# Side-chain recognition between a minibinder and a Dorea acetyltransferase

Target, ribosomal-protein-alanine N-acetyltransferase from Dorea: MKQQIEVRIFDPQDVLGATNQSVSEILAIEKCTFPDPWSSGSIEEALKAPGYRNTGAWIEGKLAGYLFCSYVLDETEIVKIAVAPKFQRRGIATALMNEFTEWCKASGIHRWMLDVRAGNDCAAALYRSFGFTEDGVRKNYYTDPVEDAVLMSRQIP

Starting minibinder, 87 residues: HEGRAAALPTYRLLQRHRKDAKKQYEILQVFHEKLPEEFEEFEEAVGVEFGFGAEVEDDDLVDDDAIQEFFLRRFGIDDNDPYPPFH

Backbone model:
Amino acid sequence: MKQQIEVRIFDPQDVLGATNQSVSEILAIEKCTFPDPWSSGSIEEALKAPGYRNTGAWIEGKLAGYLFCSYVLDETEIVKIAVAPKFQRRGIATALMNEFTEWCKASGIHRWMLDVRAGNDCAAALYRSFGFTEDGVRKNYYTDPVEDAVLMSRQIP
Amino acid sequence: HEGRAAALPTYRLLQRHRKDAKKQYEILQVFHEKLPEEFEEFEEAVGVEFGFGAEVEDDDLVDDDAIQEFFLRRFGIDDNDPYPPFH
Repeated sequence: MKQQIEVRIFDPQDVLGATNQSVSEILAIEKCTFPDPWSSGSIEEALKAPGYRNTGAWIEGKLAGYLFCSYVLDETEIVKIAVAPKFQRRGIATALMNEFTEWCKASGIHRWMLDVRAGNDCAAALYRSFGFTEDGVRKNYYTDPVEDAVLMSRQIP
Repeated sequence: HEGRAAALPTYRLLQRHRKDAKKQYEILQVFHEKLPEEFEEFEEAVGVEFGFGAEVEDDDLVDDDAIQEFFLRRFGIDDNDPYPPFH
């Protein structure tokens, strides 16, 4: 039986509430997924800040992944996308990107942008499948370890 | 620095369009709507009283060095900070 992936925006009240459950769940995934995880403070600020749109993907009530983006006018940046290791290769990243694409089209977002570690071929392949192309390189953009970023974007007339 | 997360997308877009006065003013109008108190500080720092809705000419372009200096001083943002912008 295939489990249904539920994609939805993080509830701001969960972030401002006493439990901080969304922050804790995101932090757990960050720590097991990235060598340079966000702090709980950074996660909380991103969840609360105006001009961000943050979505999660749940399977049977468990947070499996998330996509944080920011936007100004008709332009957006994917700030972070992550899938917990035990949920990888189950279509979570694709589900998050599909929802992001639908939101961009419905909202009149005409330029989509992101930066990705130069060595992250898997993520780059995913972004190309969604129509992103490479624009350039930011030297030594990432730390822990130091690594170049590849700049990618998609424009829709 | 308080408000850094909210200010960072605006700053990155200002830098992307730093040579386009019309786009710059559109972005600054969003800055004003999102962070009105911080925008007043910005007006004082750059010495311009912004009137949104007026026709924008090329020579209305705000000095890029002044923008960079304000965002660094007020929010701790510089050109090479990756997301997330906080510590």

The target site spans a helix bearing Ser42 and Glu45, a loop around Pro50, and strands where Tyr52 and Val72 lie alongside the acidic Glu75, Glu77 and Asp115. The binder covers it with two helices and a C-terminal loop, which reaches target Trp38 and Tyr141.

All structures and binding effects described here are computed, not measured. Each trial makes one or more swaps in the reference, the best binder up to that point.

## The helices near target Pro50 and Glu45

The first trial is Lys34His, in the binder's second helix, where the lysine only grazes target Pro50, Gly51 and Val72. The variant is set against the starting design, and its predicted binding is far superior. His34 rests against Pro50, and binder Thr10 gains contact with target Val72. A shorter, largely neutral side chain probably suits this uncharged patch better than lysine does. The swap is carried forward.

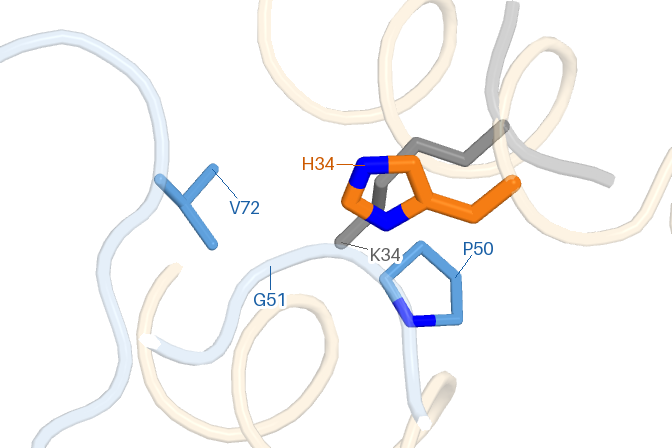
Lys34His beside target Pro50, Gly51 and Val72, with the old side chain gray, the new one orange and target residues blue. These views use one predicted model apiece and draw its polar contacts as dashes; only those that persist from model to model count as bonds in the text.

Ala5Glu/Ile27Glu alters both helices. Ala5, in the first, lies against target Glu45 and Tyr52 and makes backbone hydrogen bonds with them; Ile27, in the second, skims target Val72 and Leu73. The variant is predicted to perform far worse than the reference and is dropped. Glu5 meets target Ser42 and Glu45, Glu27 stays peripheral, and the binder shifts, parting its Ala6 from target Pro50 and its Thr10 from Val72. Repulsion between Glu5 and Glu45 is plausible, but neither swap is tested alone.

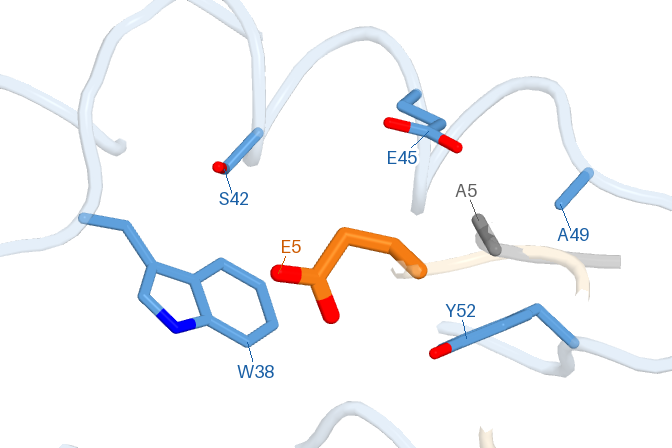
Ala5Glu among target Trp38, Ser42, Glu45, Ala49 and Tyr52.

## The strand surface around target Val72 and Glu77

Arg12Leu/Tyr83Glu changes residues that both lean on target Glu77. Arg12, in the first helix, forms salt bridges with Glu77 and Asp115 and a hydrogen bond with Tyr141, though it lies near target Arg138. Tyr83, in the loop, also touches target Val79 and hydrogen-bonds to Ser70. In the model, this variant performs far worse than the reference and is discarded. Leu12 hardly reaches Glu77, Glu83 has no lasting partner, and the binder moves. Trading a cation for an anion beside an acidic surface probably hurts, although each swap's share is unknown.

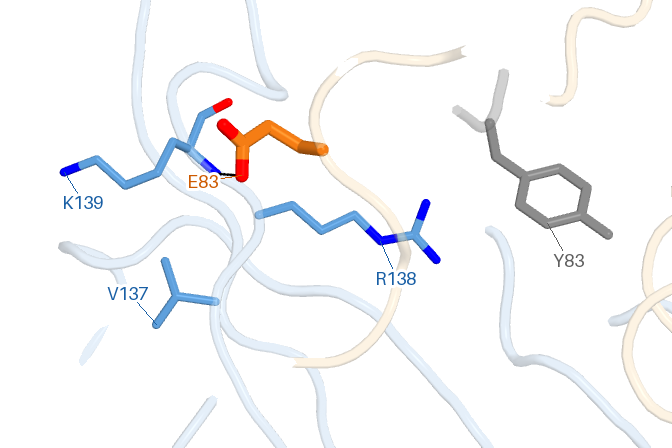
Tyr83Glu with target Val137, Arg138 and Lys139, the old binder overlaid on the new pose.

Thr10Ile/Asp81Thr replaces a first-helix threonine that sits against target Val72 and a loop aspartate that brushes target Tyr141. Set against the reference, the variant shows superior predicted binding, and both swaps are kept. Ile10 and Thr81 make only glancing contact with those same partners, so the contacts do not explain the gain.

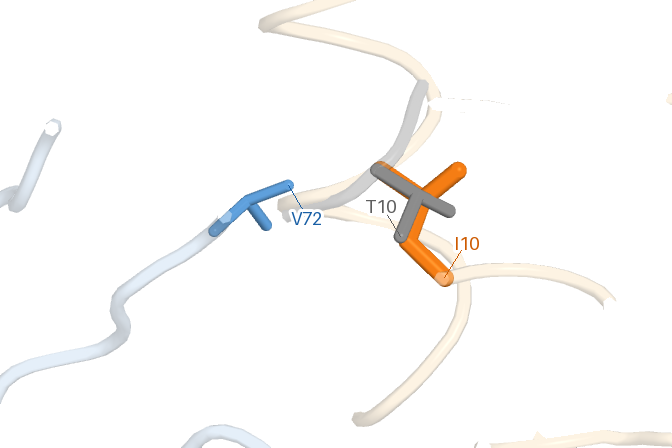
Thr10Ile next to target Val72.

Leu13Thr changes a first-helix residue lying against target Val72 and Glu75. The variant is predicted to perform better than the reference and takes its place. Thr13 retains the Val72 contact. Binder Arg16 gains a salt bridge to target Glu77 and binder Ile27 settles against Val72, while binder Lys23 loses its bridge to target Asp74. A smaller, polar residue may fit better beside the acids and let its neighbors approach.

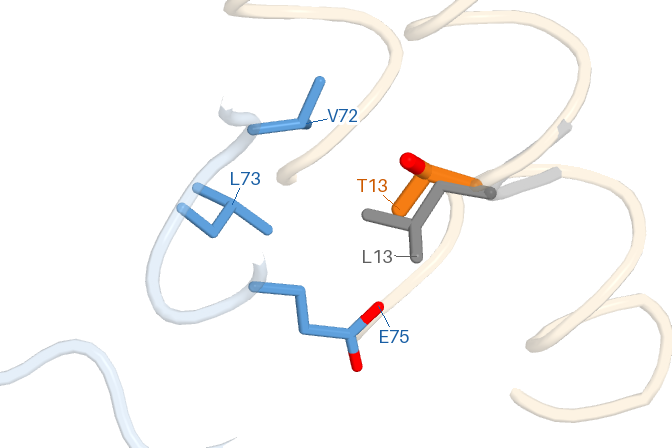
Leu13Thr with target Val72, Leu73 and Glu75.

## Around target Tyr52

Tyr83Phe removes the hydroxyl from a residue that now hydrogen-bonds to target Ser70 and Glu77 and nestles against Tyr52, Glu77 and Val79. The variant's computed performance is on par with the reference, which stays. Phe83 keeps the packing without the hydrogen bonds, suggesting that the ring matters more than the hydroxyl.

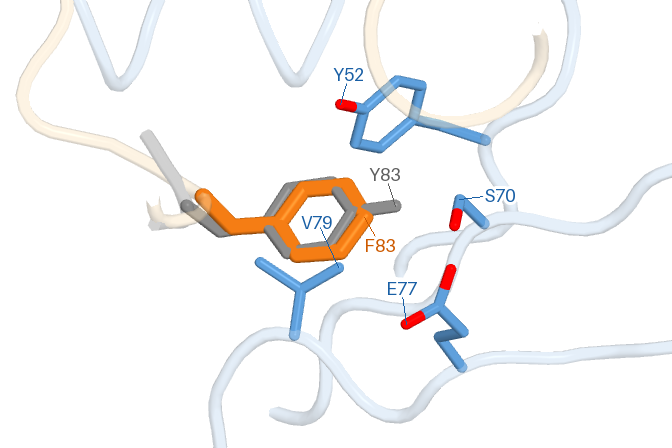
Tyr83Phe among target Tyr52, Ser70, Glu77 and Val79.

Pro9Ile replaces a first-helix proline seated on target Tyr52 and Ser70. Compared with the reference, its predicted binding is inferior, and proline is retained. Ile9 touches target Ser70, Tyr71, Val72 and Glu77 but leaves Tyr52, and binder Pro84 loses target Ser42. The compact proline ring seems to offer a fit that broader contact cannot replace.

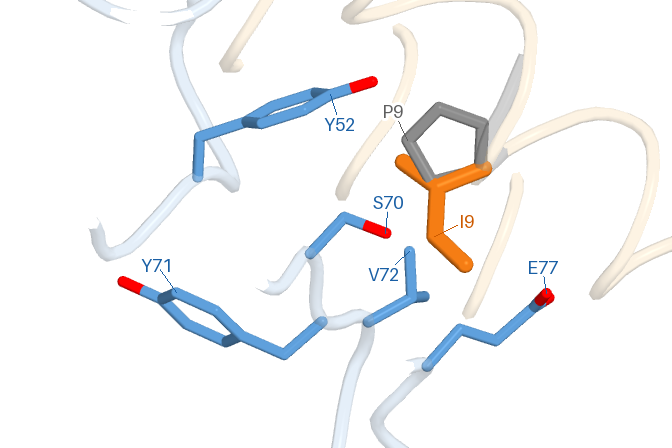
Pro9Ile with target Tyr52, Ser70, Tyr71, Val72 and Glu77.

Ala5Leu enlarges the side chain resting on target Glu45 and Tyr52. The variant is expected to perform on par with the reference and is not adopted. Leu5 preserves the backbone hydrogen bonds and also reaches target Ala46, so there appears to be room here but little reward for filling it.

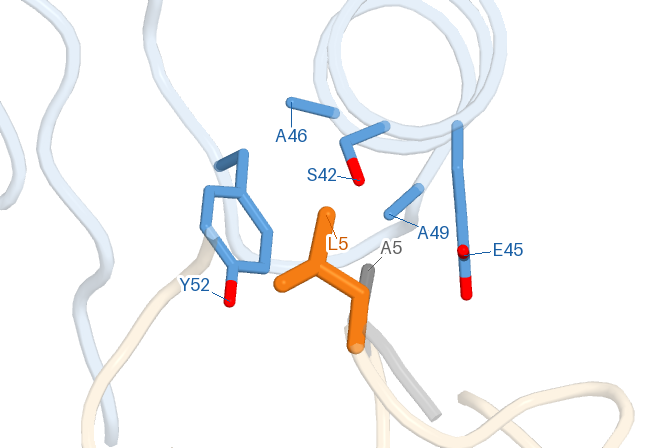
Ala5Leu beside target Glu45, Ala46, Ala49 and Tyr52.

His34Gln/Tyr83Phe changes the histidine on target Pro50 together with the tyrosine bonded to target Ser70 and Glu77. As modelled, the variant performs level with the reference, which is unchanged. Gln34 still meets Pro50, and Phe83 holds target Glu77 and Val79, though not Tyr52. Enough packing apparently survives at both places.

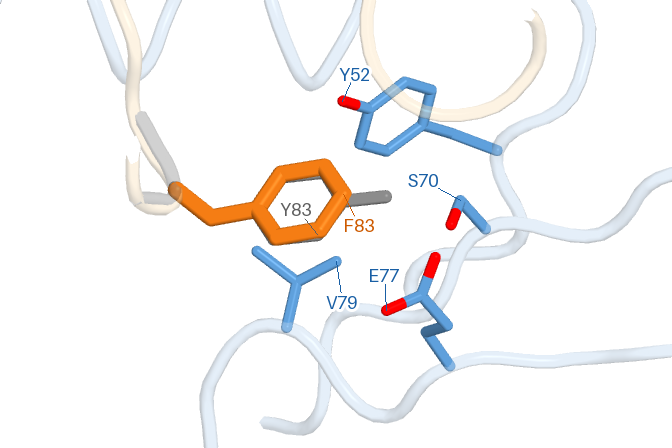
Tyr83Phe in the double variant, with target Tyr52, Ser70, Glu77 and Val79.

## The target helix and surrounding loops

His1Phe/Phe86His alters both ends of the binder. His1 only brushes target Glu45, whereas Phe86 lies against Ser42 and Glu45. Set against the reference, the variant is indistinguishable in predicted binding, and neither swap is kept. Phe1 finds no stable contact and His86 just skims Ser42, which suggests that these side chains contribute little.

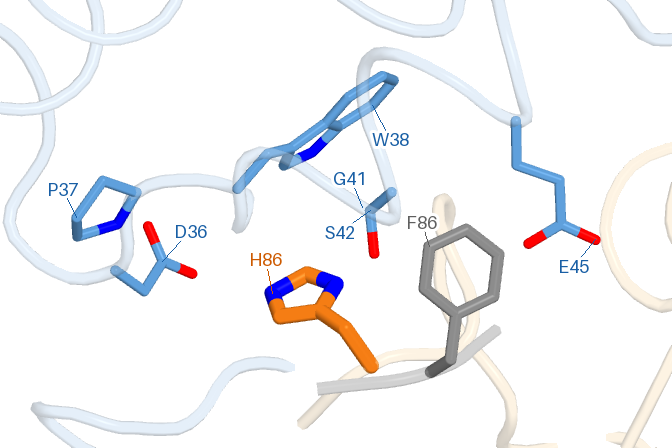
Phe86His near target Trp38, Gly41, Ser42 and Glu45.

Ala5Val puts a branched residue where alanine meets target Glu45 and Tyr52. The variant is predicted to perform about as well as the reference, and alanine stays. Val5 adds contact with target Ala46, but binder positions 4 and 5 lose their backbone hydrogen bonds to Glu45. These changes may offset each other, or may simply matter little.

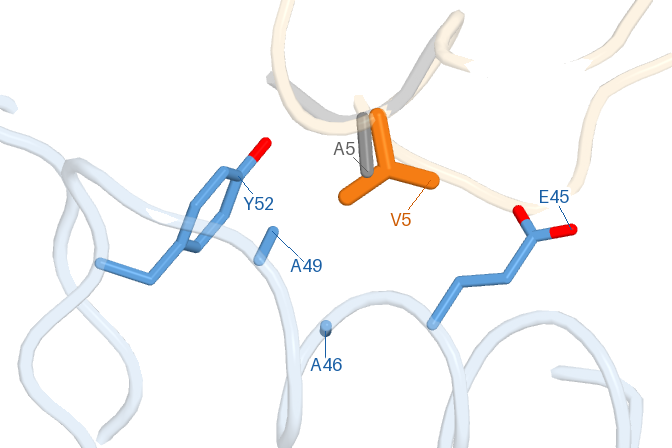
Ala5Val with target Glu45, Ala46, Ala49 and Tyr52.

His34Gln, now alone, replaces the ring that rests on target Pro50. Its computed performance matches the reference, which keeps histidine. Gln34 lies against Pro50 too, so the earlier gain over lysine probably reflects a neutral side chain fitting this loop, with no special need for a ring.

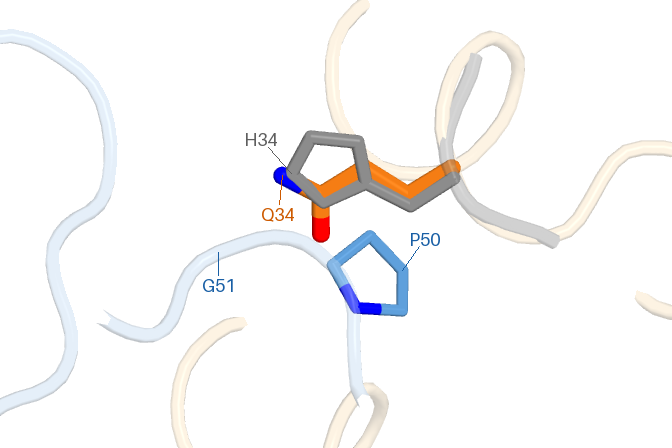
His34Gln beside target Pro50 and Gly51.

Ala6Tyr/Pro84Ile exchanges a first-helix alanine touching target Pro50 and a loop proline touching target Trp38 and Ser42. Beside the reference, the variant has inferior predicted binding and is set aside. Tyr6 spreads over target Pro50, Gly51 and Val72 and hydrogen-bonds to the Tyr71 backbone, while Ile84 scarcely reaches Trp38. Binder Pro9 loses target Tyr52, and binder Ile27 loses Val72. The tyrosine may displace its neighbors, or the loop may need its proline; the trial cannot separate the two.

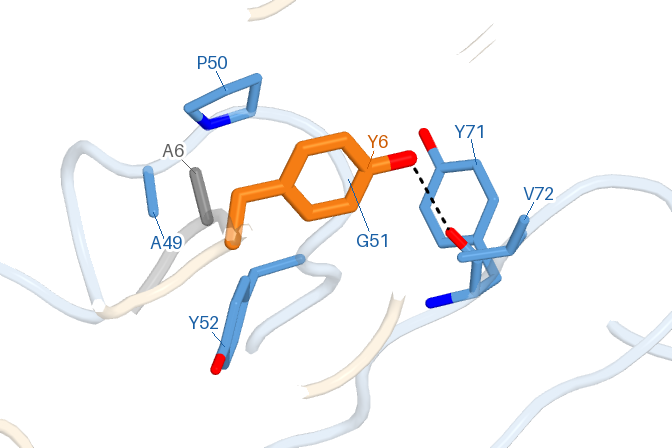
Ala6Tyr among target Pro50, Gly51, Tyr52, Tyr71 and Val72.

Pro82Ala trims a loop residue that leans on target Tyr141. The variant is expected to perform on par with the reference and is not carried forward. Ala82 maintains the contact, which seems not to require the proline ring.

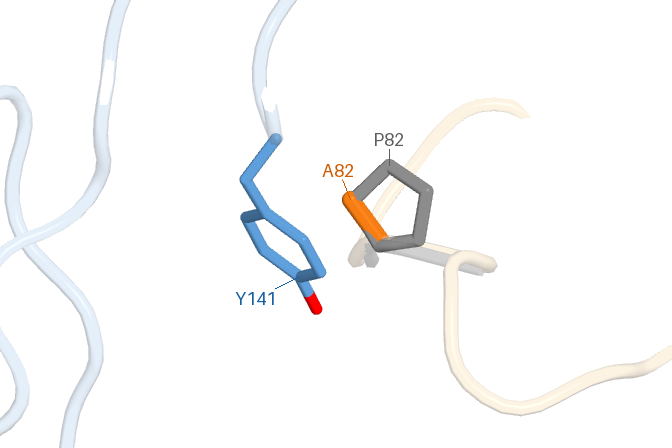
Pro82Ala next to target Tyr141.

Phe86Lys substitutes a flexible cation for the ring on target Ser42 and Glu45. In the model it performs much like the reference, which stands. Lys86 gives up those contacts and hydrogen-bonds to target Thr143, consistent with a permissive position at the edge of the site.

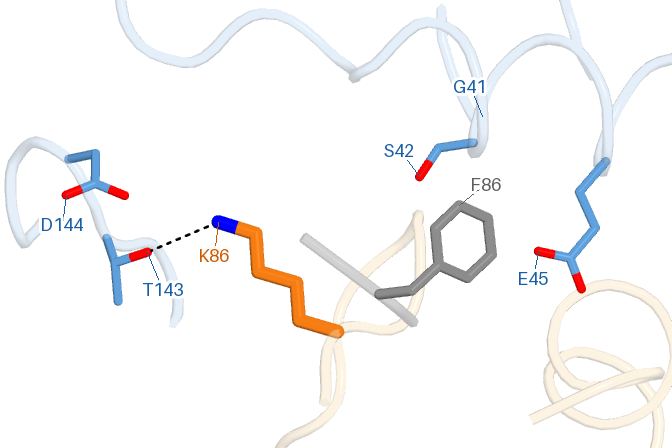
Phe86Lys with target Gly41, Ser42, Glu45, Thr143 and Asp144.

Ala5Tyr brings an aromatic ring to the alanine's place against target Glu45 and Tyr52. The variant is set against the reference, and its predicted binding is indistinguishable, so alanine remains. Tyr5 adds contact with target Ser42 and Ala46 and hydrogen-bonds to Ser42, but the backbone bonds to Glu45 are lost. As with leucine and valine, extra surface seems to bring no net benefit.

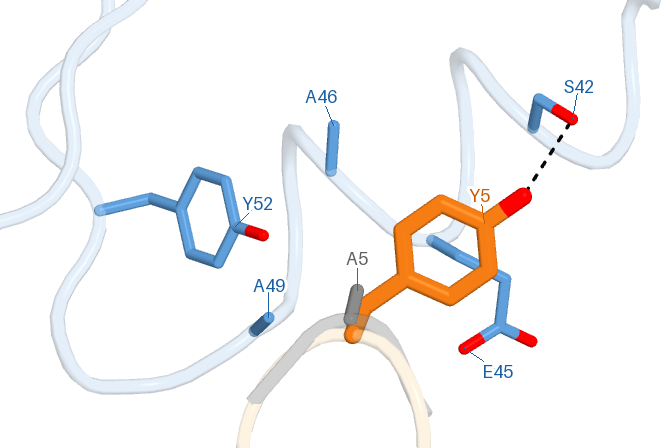
Ala5Tyr among target Ser42, Glu45, Ala46, Ala49 and Tyr52.

## The interface as a whole

The best design carries Thr10Ile/Leu13Thr/Lys34His/Asp81Thr. Its interface is modelled with confidence, and its predicted binding is far better than that of the starting design.

Final sequence: HEGRAAALPIYRTLQRHRKDAKKQYEILQVFHEHLPEEFEEFEEAVGVEFGFGAEVEDDDLVDDDAIQEFFLRRFGIDDNTPYPPFH

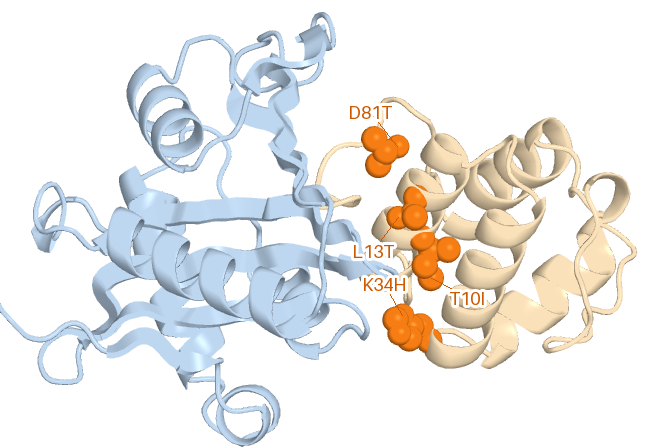
The final complex, with the target pale blue, the binder pale orange and side chains that differ from the start as orange spheres.

The predictions favor a binder that meets the target's acidic strands with basic and polar groups. Binder Arg12 pairs with target Glu77 and Asp115, Arg16 with Glu75 and Glu77, and His17 hydrogen-bonds to Glu75, although none is varied alone. They also favor threonine over leucine at binder position 13, proline over isoleucine at 9, and histidine or glutamine at 34, against target Pro50. Either tyrosine or phenylalanine serves at 83, while Ile10 and Thr81 are supported only as a pair.

Binder positions 82 and 86 tolerate the swaps tried, and position 5 accepts uncharged residues from alanine to tyrosine. The combinations to avoid, by these predictions, are acids at 5 and 27, loss of Arg12 with an acid at 83, and tyrosine at 6 with isoleucine at 84. Compatible charge and compact fit appear to count for more than added bulk.